# Mutational Steps in a Minibinder against a Reverse Transcriptase Zinc-Binding Domain-Containing Protein

The surface covered by the binder was mostly helical and mostly nonpolar: leucines, alanines and exposed tryptophans, with a few charged side chains at its margins. It belongs to a reverse transcriptase zinc-binding domain-containing protein from *Stephania cephalantha*, and the sequence used may be only one domain of it. All structures and binding outcomes described here were computed from modelled complexes; none was measured.

Target sequence: MESIDHLFLTCSFSCRLWEELSREIGIEWQNPQSLRTWMEQAAAISCGNKRNLLFKAGLLALLWALWGERNQRIFKEIDNTWQEIWESTKRNVGLTLHGHKEFVRWSWQQWQGNWYDFC

Starting binder sequence: MSKQMGAFLSELISEVSPKTFAEFLEVFKGGPFSKEIEILANALEVLESAGVSKEKLKEFAKIFEEFAENMEDDDEEAVAEFDRKLKELLQ

The predicted pose of the binder on its target:
């Protein structure tokens, strides 16, 4: 039985992914202990229009990816690496945001690259 | 909306304040699943304005999960049933 806070935040697999998102957004991962605390902190951060959109989309996309990874391990016995989950998360964020005016000039290579370099 | 996505969003309803969750959902209103996301975000704003208890948020999560299971191709009846249950919850 796995708590939602462990599933999403405190296990080492999840922490690695949050460190990656935080690095791309330019914030420091501080290992919040509850999902409520993390999302409230994330909502309060102001880091520019592009970074704010990437952060909010990235946060939910990563939560969804972690939810899906848990389901795959339980029902289909497929284990993705954290790198594969991160690449899937970036792809989903691009699908969500490519039509936003802040990103109209982003190429597919920029969506798959290091976001920090393009903000 | 997939059953897994409905269950995922329902779990977040119980874990995050309605105001905070609605703010994150705004980013997704222009993307896929925008109708269900808009319905959820609007309902969360209503629940925030009403100041509902955590117990009522848990009841709302069940209402939304049922809606997501029934919402398969712009089902107007599923939306109407969701609106009816939300109204009853707030009485």
């Amino acid at each position: 039985m796995e708590s939602i806070d462990h599933l999403f935040l405190t296990c080492s697999f999840s922490c690695r992914l949050w460190e990656e998102l935080s690095r791309e957004i330019g914030i420091e991962w501080q290992n919040p202990q509850s999902l409520r605390t993390w999302m409230e902190q994330a909502a309060a951060i102001s880091c520019g229009n592009k970074r704010n959109l990437l952060f909010k989309a990235g946060l939910l996309a990563l939560l969804w990816a972690l939810w899906g990874e848990r389901n795959q391990r339980i029902f289909k016995e497929i284990d993705n690496t954290w790198q594969e989950i991160w690449e899937s998360t970036k792809r989903n964020v691009g699908l969500t945001l490519h039509g936003h005016k802040e990103f109209v000039r982003w190429s597919w290579q920029q969506w798959q690259g290091n976001w920090y370099d393009f903000c | 909306m997939s059953k897994q996505m409905g269950a995922f969003l329902s779990e977040l309803i119980s874990e995050v304040s309605p105001k905070t969750f609605a703010e994150f959902l705004e980013v997704f209103k222009g993307g896929p699943f925008s109708k269900e996301i808009e319905i959820l975000a609007n309902a969360l704003e209503v629940l925030e304005s009403a100041g509902v208890s955590k117990e009522k948020l848990k009841e709302f999560a069940k209402i939304f999960e049922e809606f997501a299971e029934n919402m398969e191709d712009d089902d107007e009846e599923a939306v109407a049933e969701f609106d009816r249950k939300l109204k009853e919850l707030l009485q």

The 91-residue binder met this surface with two helices and the loop between them. On its first helix, Gln4, Met5 and Phe8 lay against target Trp64, and Phe8 also reached target Leu63 and Trp67. Glu11 and Glu15 sat near target Ile4. On the second helix, Phe24 occupied a pocket formed by target Met39, Ala42, Ala43, Lys56, Leu59 and Leu60, while Val27 and Phe28 covered target Ala57. At each step, mutations were made in the best design so far, here called the parent sequence.

## 1. M5L/F8V

The double mutant M5L/F8V was predicted to underperform the parent sequence by a wide margin, and the parent was kept. Both positions lie on the first helix. Leu5 still contacted target Trp64, as Met5 had, and Val8 still touched target Leu63, Trp64 and Trp67. The pose shifted, however, and on the second helix Thr20 lost target Glu40 and Phe24 lost target Leu60. Valine is smaller than phenylalanine and has no ring, so it probably filled the space between the tryptophans less well.

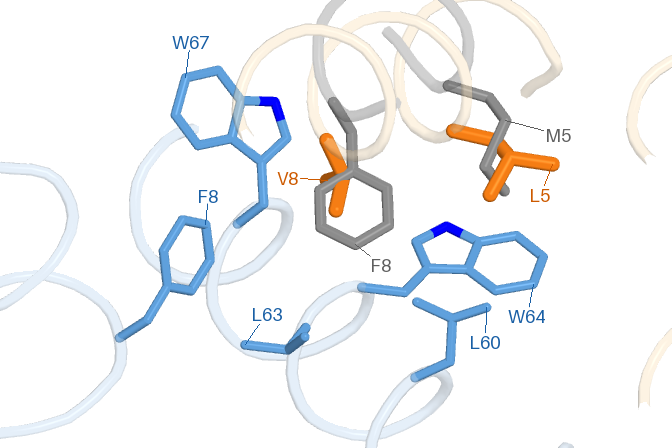
Close-up of M5L and F8V, with the old side chains in gray, the new ones in orange, and target residues including Leu63, Trp64 and Trp67 in blue. These views use one predicted model apiece and draw its polar contacts as dashes; the text counts only contacts that most of the models share.

## 2. E23G/V27L

After E23G/V27L, the predicted affinity for the target was about the same, and the parent sequence stood. Both residues belong to the second helix. Glu23 had made only slight contact with target Ala43 and Lys56, and Gly23 made none that persisted. Leu27 kept Val27's contacts with target Lys56 and Ala57 and added Leu53. Elsewhere, Phe8 gained target Leu60, the backbones of Gln4 and Glu15 hydrogen-bonded to target Trp67 and Arg36, and Thr20 lost Met39. The larger leucine appears to have suited this nonpolar patch without a predicted net benefit.

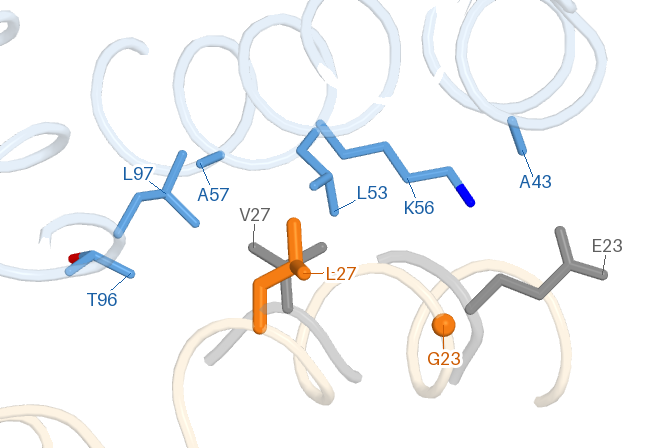
Close-up of E23G and V27L, with target residues including Ala43, Leu53, Lys56 and Ala57.

## 3. E11D/F24Y

For E11D/F24Y, the predicted change in binding was essentially none, and the parent sequence was retained. On the first helix, Glu11 had rested against target Ile4 and Trp67; Asp11 instead hydrogen-bonded to Trp67. On the second, Tyr24 kept most of Phe24's pocket, losing only Ala42, and its side chain hydrogen-bonded to the backbone of target Met39. Small gains on the first helix accompanied losses at Thr20 and Phe28. Tyrosine keeps the aromatic ring, which may be why the pocket still accommodated it.

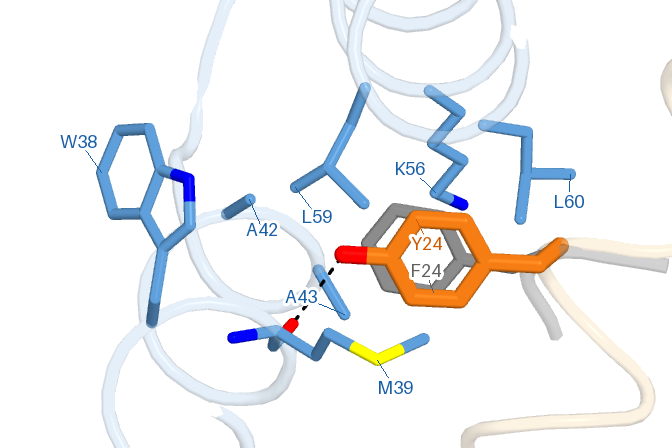
Close-up of F24Y, with target residues including Met39, Ala43, Lys56, Leu59 and Leu60.

## 4. F8Y/L25R

The entry F8Y/L25R was, by prediction, a large regression from the parent sequence, which was carried on unchanged. Phe8 had been in contact with target Leu63, Trp64 and Trp67 from the first helix, whereas Leu25, on the second, had only grazed target Leu60. The mutant's modelled placement was too uncertain for new contacts to be read. A hydroxyl at position 8 and a charge at position 25 both add polarity beside a nonpolar surface, a plausible cause, but the two mutations cannot be separated.

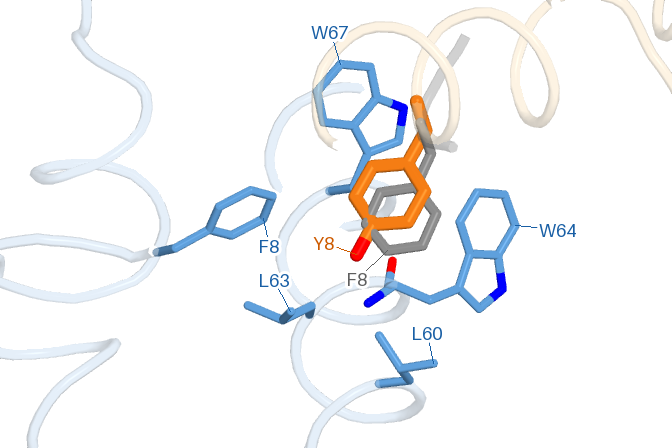
Close-up of F8Y, with the variant laid onto the earlier design's pose and target residues including Leu63, Trp64 and Trp67.

## 5. Q4N/L12K

The pair Q4N/L12K was predicted to underperform the parent sequence, which was therefore kept. Both positions are on the first helix. Gln4 had lain against target Trp64; in a different overall pose, Asn4 contacted target Thr96 and His100, and its side chain hydrogen-bonded to the backbone of Thr96. Leu12 had touched target Leu63, while Lys12 now lay against Trp64. Replacing a nonpolar leucine with a charged lysine may have disfavored the original arrangement, though Q4N could have contributed as well.

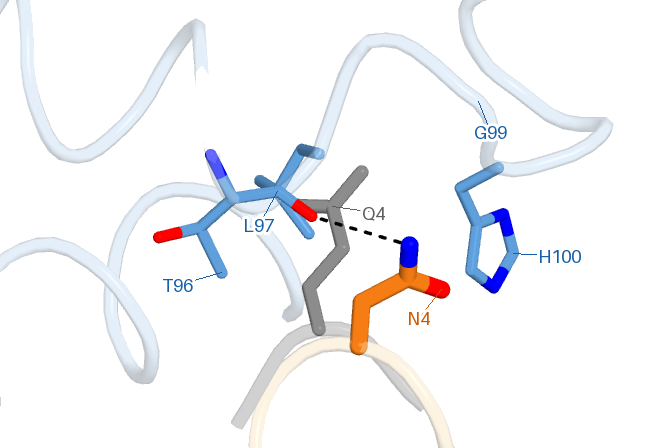
Close-up of Q4N, with the old binder laid onto the new pose and target residues including Thr96 and His100.

## 6. F21L/G30M

After F21L/G30M, the predicted affinity for the target was higher, and this double mutant became the new parent sequence. Both positions are on the second helix, and neither original residue had held a steady target contact. Leu21 still had none, but Met30 now covered target His100. On the first helix, Gln4 gained a hydrogen bond to target Asn71, and Glu15 was no longer close to the like-charged Asp5. Against these, Lys54 came near target Arg36 and Thr20 lost Glu40. The added methionine side chain, where glycine had offered none, is a likely contributor, though F21L was not tested apart from it.

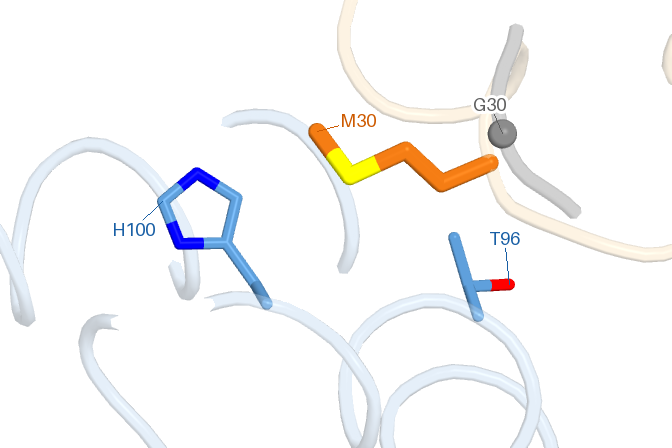
Close-up of G30M, with target residues Thr96 and His100.

## 7. L21I/M30F

For L21I/M30F, the predicted change in binding was a decrease, so Leu21 and Met30 were retained. Ile21, like Leu21, had no steady target contact, and Phe30 still covered target His100 from the second helix. The losses lay on the first helix: Gln4 no longer hydrogen-bonded to target Asn71, and Glu11 no longer met Ile4. An aromatic ring at position 30 thus brought no visible gain in contact over methionine, and the contacts do not show which mutation caused the decline.

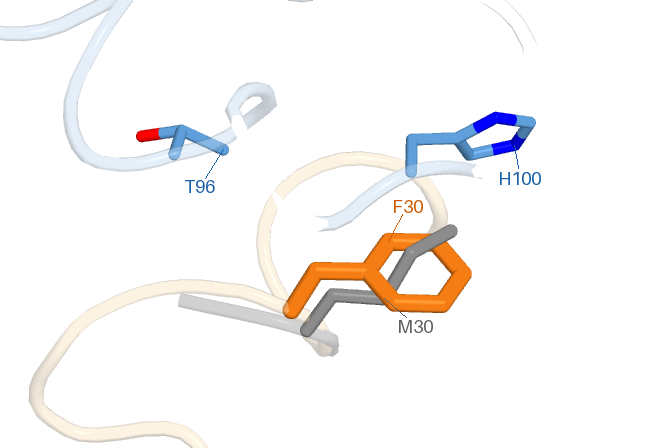
Close-up of M30F, with target residues Thr96 and His100.

## 8. E11L/E15Q

The entry E11L/E15Q represented no appreciable predicted change from the parent sequence, which stayed in place. Both residues sit on the first helix. Leu11 kept Glu11's contacts with target Ile4 and Trp67 and added target Phe8. Gln15 lost Glu15's contact with Ile4 but kept the backbone hydrogen bond to target Arg36, and Gln4 gained a backbone hydrogen bond to Trp67. The nonpolar contact gained at position 11 may have offset the one lost at position 15.

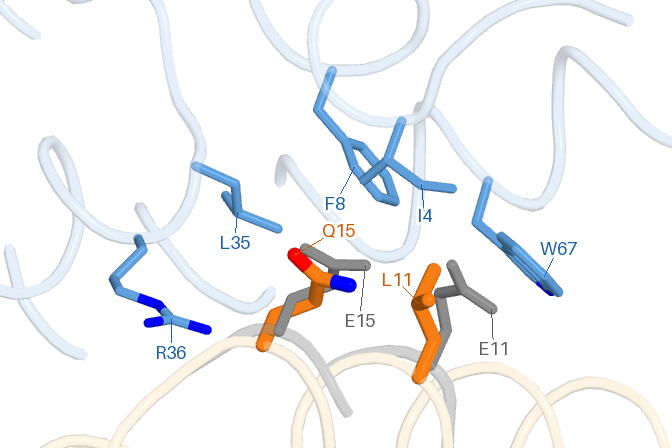
Close-up of E11L and E15Q, with target residues including Ile4, Phe8, Arg36 and Trp67.

## 9. F24L/P32Y

The double mutant F24L/P32Y was predicted to underperform the parent sequence, and neither mutation was carried forward. On the second helix, Leu24 kept target Met39, Ala42 and Ala43 and gained Leu60, but lost Lys56 and Leu59. In the following loop, Pro32 had lightly touched target Leu95 and Thr96; Tyr32 had no steady contact. New contacts from Leu12, Val16 and Thr20 did not compensate in the prediction. Leucine lacks the aromatic ring that Phe24 placed in this pocket, which may account for part of the decline.

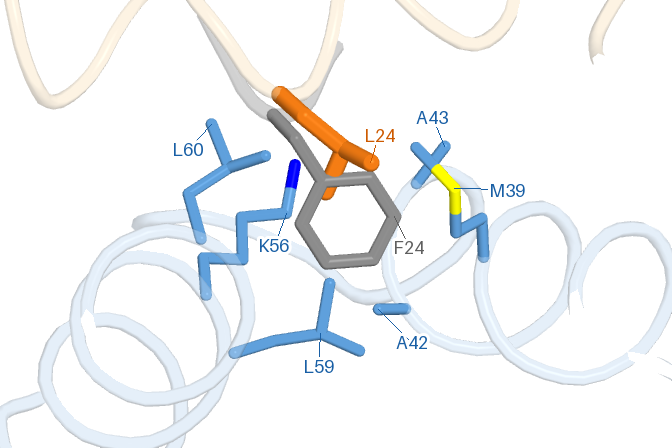
Close-up of F24L, with target residues including Met39, Ala42, Ala43, Lys56, Leu59 and Leu60.

## 10. Q4E/F28A

After Q4E/F28A, the predicted affinity for the target was higher, and both mutations were carried into a new parent sequence. On the first helix, Glu4 still lay against target Trp64 but lacked Gln4's hydrogen bond to Asn71. On the second, Phe28 had contacted target Ala57, Leu60 and Thr96, whereas the small Ala28 only brushed Leu60 and Thr96. Thr20 regained target Glu40, Met30 gained Thr96, and Lys54 moved away from the like-charged Arg36. Since both mutated positions lost contacts, the contacts do not clearly explain the result.

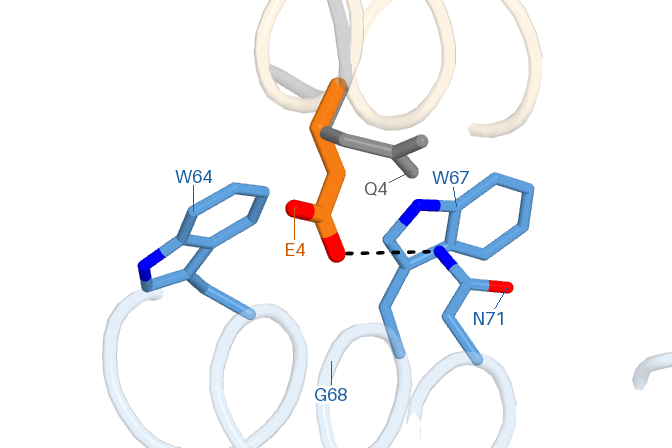
Close-up of Q4E, with target residues including Trp64, Trp67 and Asn71.

## 11. M5R/S17R

For M5R/S17R, the predicted change in binding was a large decrease, and the parent sequence was kept. Met5, on the first helix, had lain against target Trp64; Ser17, in the loop between the helices, had no steady target contact. The mutant's placement was too uncertain to show what either arginine did. Two added positive charges may have disturbed the arrangement, but this step alone cannot say which mattered more.

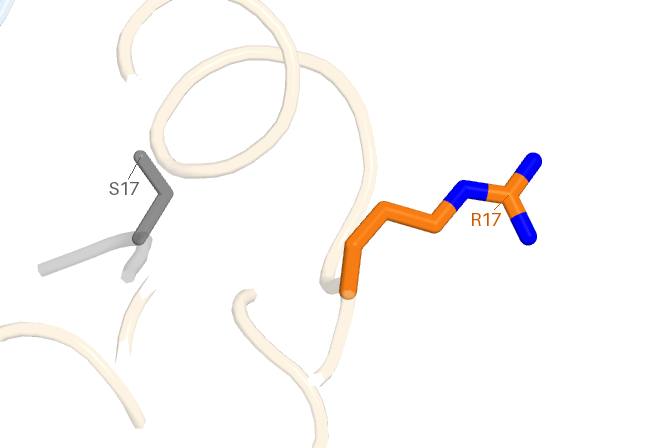
Close-up of S17R, with the variant laid onto the earlier design's pose and no target residue close enough to be drawn.

## 12. F24I/G31Q

The entry F24I/G31Q was, by prediction, a large regression from the parent sequence, which again stood. On the second helix, Ile24 kept target Met39, Leu59 and Leu60 but lost Ala42, Ala43 and Lys56. In the adjacent loop, Gly31 had only skimmed target Leu95 and Thr96, while Gln31 packed against Thr96 and hydrogen-bonded to it. Leu25 gained Leu60 and Met30 lost Thr96. Isoleucine, smaller than phenylalanine and not aromatic, probably filled the pocket less completely; the new hydrogen bond did not rescue the prediction.

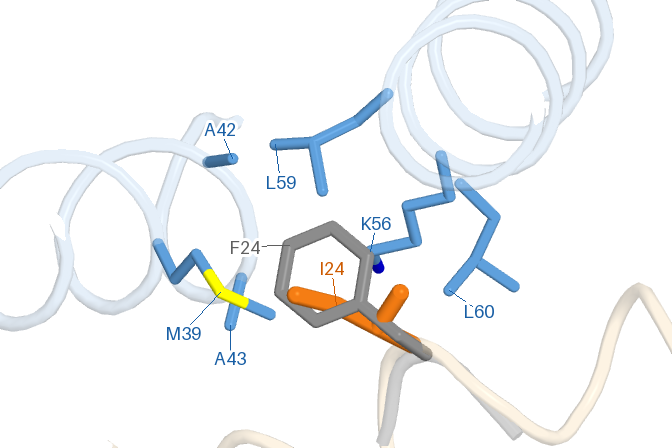
Close-up of F24I, with target residues including Met39, Ala42, Ala43, Lys56, Leu59 and Leu60.

## 13. M5R/T20V

The double mutant M5R/T20V was predicted to match the parent sequence closely, and the parent was left as it was. Arg5, on the first helix, kept Met5's contact with target Trp64. Val20, on the second, kept Thr20's contacts with target Met39 and Glu40. Leu12 gained Leu63, while Glu15 lost Ile4. With the original contacts preserved at both positions, a near-neutral result is unsurprising. It also suggests that M5R need not be damaging, which casts more suspicion on S17R in step 11.

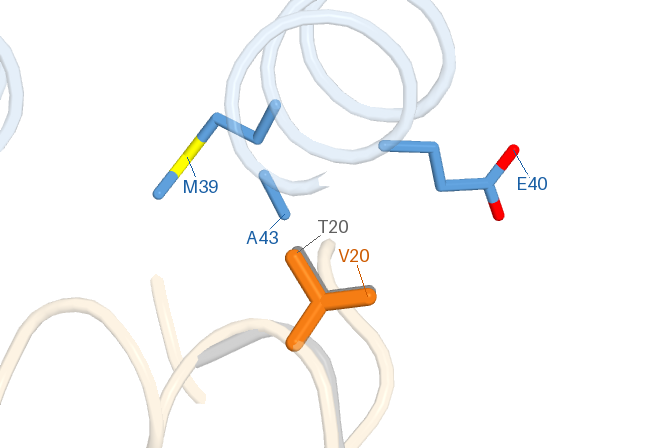
Close-up of T20V, with target residues Met39, Glu40 and Ala43.

## 14. E15I/G31N

After E15I/G31N, the predicted affinity for the target was lower, and the parent sequence was retained. On the first helix, Glu15 had contacted target Ile4; Ile15 instead lay against target Arg36, to which its backbone also hydrogen-bonded. In the loop after the second helix, Asn31 kept only a faint contact with Thr96, without Gly31's touch on Leu95. Lys54 again came close to the like-charged Arg36. Exchanging a negative side chain for a neutral one beside arginine may have been unfavorable, but G31N could equally have contributed.

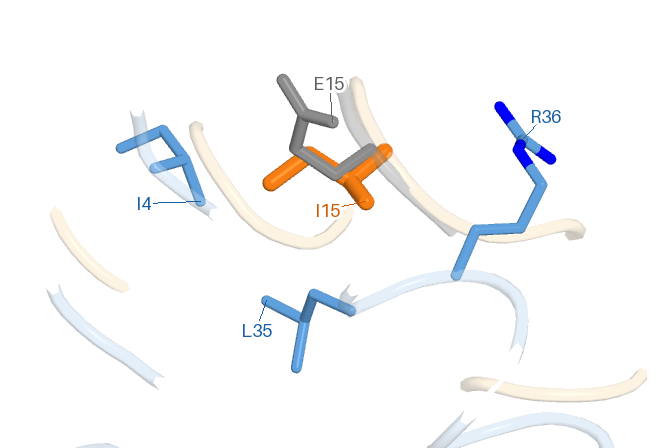
Close-up of E15I, with target residues Ile4, Leu35 and Arg36.

## 15. E11Q/E23N

For E11Q/E23N, the predicted change in binding was close to none, and the parent sequence went forward. Gln11, on the first helix, kept both of Glu11's contacts, with target Ile4 and Trp67. On the second helix, Glu23 had barely reached target Ala43, whereas Asn23 hydrogen-bonded to Lys56. Thr20 lost Glu40 and Met30 lost Thr96. The new polar contact may have been balanced by these small losses.

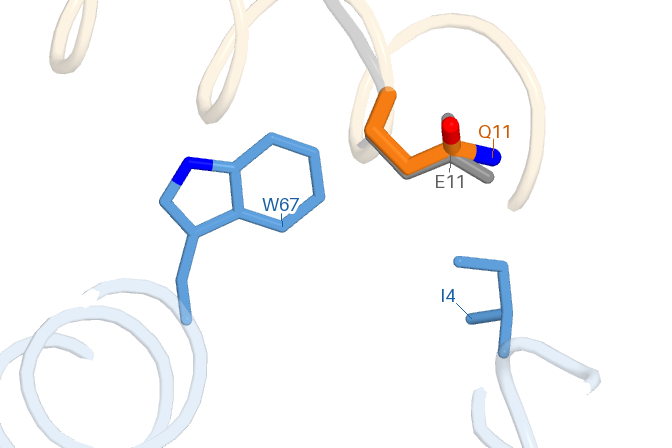
Close-up of E11Q, with target residues Ile4 and Trp67.

## 16. A7Y/G31Q

The entry A7Y/G31Q was, by prediction, a large regression from the parent sequence, which remained unchanged. Tyr7, on the first helix, made no more of target Trp67 than the slight contact Ala7 had made, despite its much larger side chain. In the loop, Gln31 packed against target Thr96, and Met30 lost its own contact there. Gln31 may have displaced Met30 from Thr96, a change also seen in step 12, but the bulk added at position 7 is another possible cause.

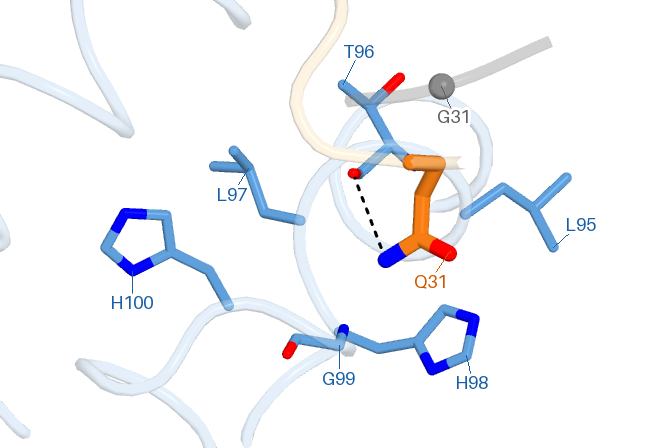
Close-up of G31Q, with target residues including Leu95, Thr96 and His100.

## 17. E11K/E23K

The double mutant E11K/E23K was predicted to perform about as well as the parent sequence, which was kept. Lys11, on the first helix, held the same contacts with target Ile4 and Trp67 as Glu11. Lys23, on the second, contacted target Ala43 more firmly than Glu23 had, while Met30 lost Thr96. Reversing the charge at both positions thus had little predicted effect, which suggests that neither contact depended strongly on charge.

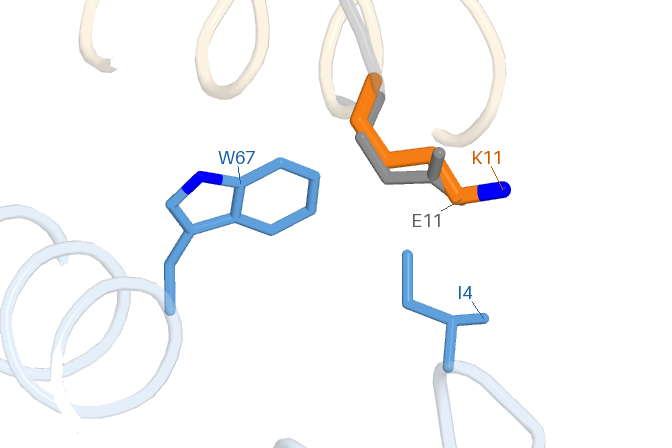
Close-up of E11K, with target residues Ile4 and Trp67.

## 18. A7S/F24D

After A7S/F24D, the predicted affinity for the target was much lower, and the parent sequence was not replaced. Ala7, on the first helix, had only brushed target Trp67, whereas Phe24, on the second, had filled the pocket between target Met39 and Leu60. The mutant's placement was too uncertain for its contacts to be read. A charged aspartate is poorly suited to so nonpolar a pocket, which makes F24D the likelier cause, although A7S was not tested alone.

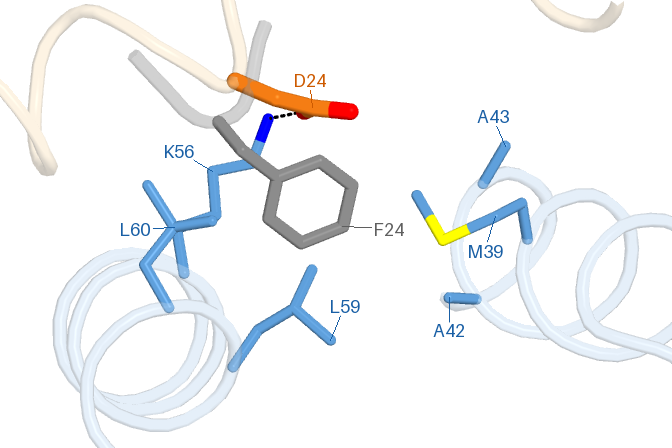
Close-up of F24D, with target residues including Met39, Ala42, Ala43, Lys56, Leu59 and Leu60.

## The Final Design and What the Target Favors

The best design was the parent sequence established at step 10. It carried Q4E, F21L, F28A and G30M relative to the start, and was predicted to bind better than the starting design.

Final binder sequence: MSKEMGAFLSELISEVSPKTLAEFLEVAKMGPFSKEIEILANALEVLESAGVSKEKLKEFAKIFEEFAENMEDDDEEAVAEFDRKLKELLQ

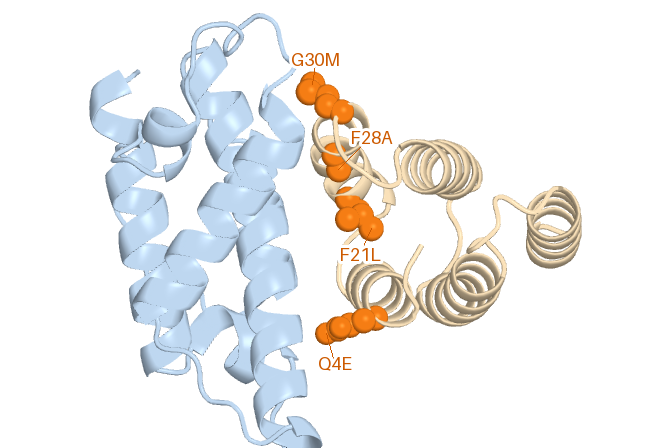
The whole final complex, with the target in pale blue, the binder in pale orange, and the side chains that differ from the start as orange spheres.

The predictions favored a nonpolar, aromatic core on both helices. Position 24 carried much of the interface in the pocket around target Met39, Ala43 and Leu59. Phenylalanine or tyrosine suited it, whereas steps with leucine, isoleucine or aspartate there all declined, though each included a second mutation. Position 8, against target Leu63, Trp64 and Trp67, was best left as phenylalanine: the steps with valine and tyrosine both fell sharply, again in company.

Around this core, the requirements were looser. Position 5 needed contact with target Trp64, which methionine provided and arginine could also provide. Position 11 accepted acidic, neutral, basic and nonpolar side chains, and position 23 was similarly permissive. Valine at position 20 and leucine at position 27 were also compatible with unchanged predictions. At position 30, methionine over target His100 accompanied a gain, and phenylalanine a decline. Glutamate at position 4 and alanine at position 28 arrived together in an improved design, so their separate merits remain unknown.

The predictions advise against polar or charged replacements in the aromatic core, and against side chains at position 31, where glycine was kept and every step with glutamine or asparagine declined. Changes at position 7 and arginine at position 17 also appeared only in steps that fell sharply, so they warrant caution, although their partners may share the blame. Finally, a new hydrogen bond at the rim was no substitute for a well-filled nonpolar pocket.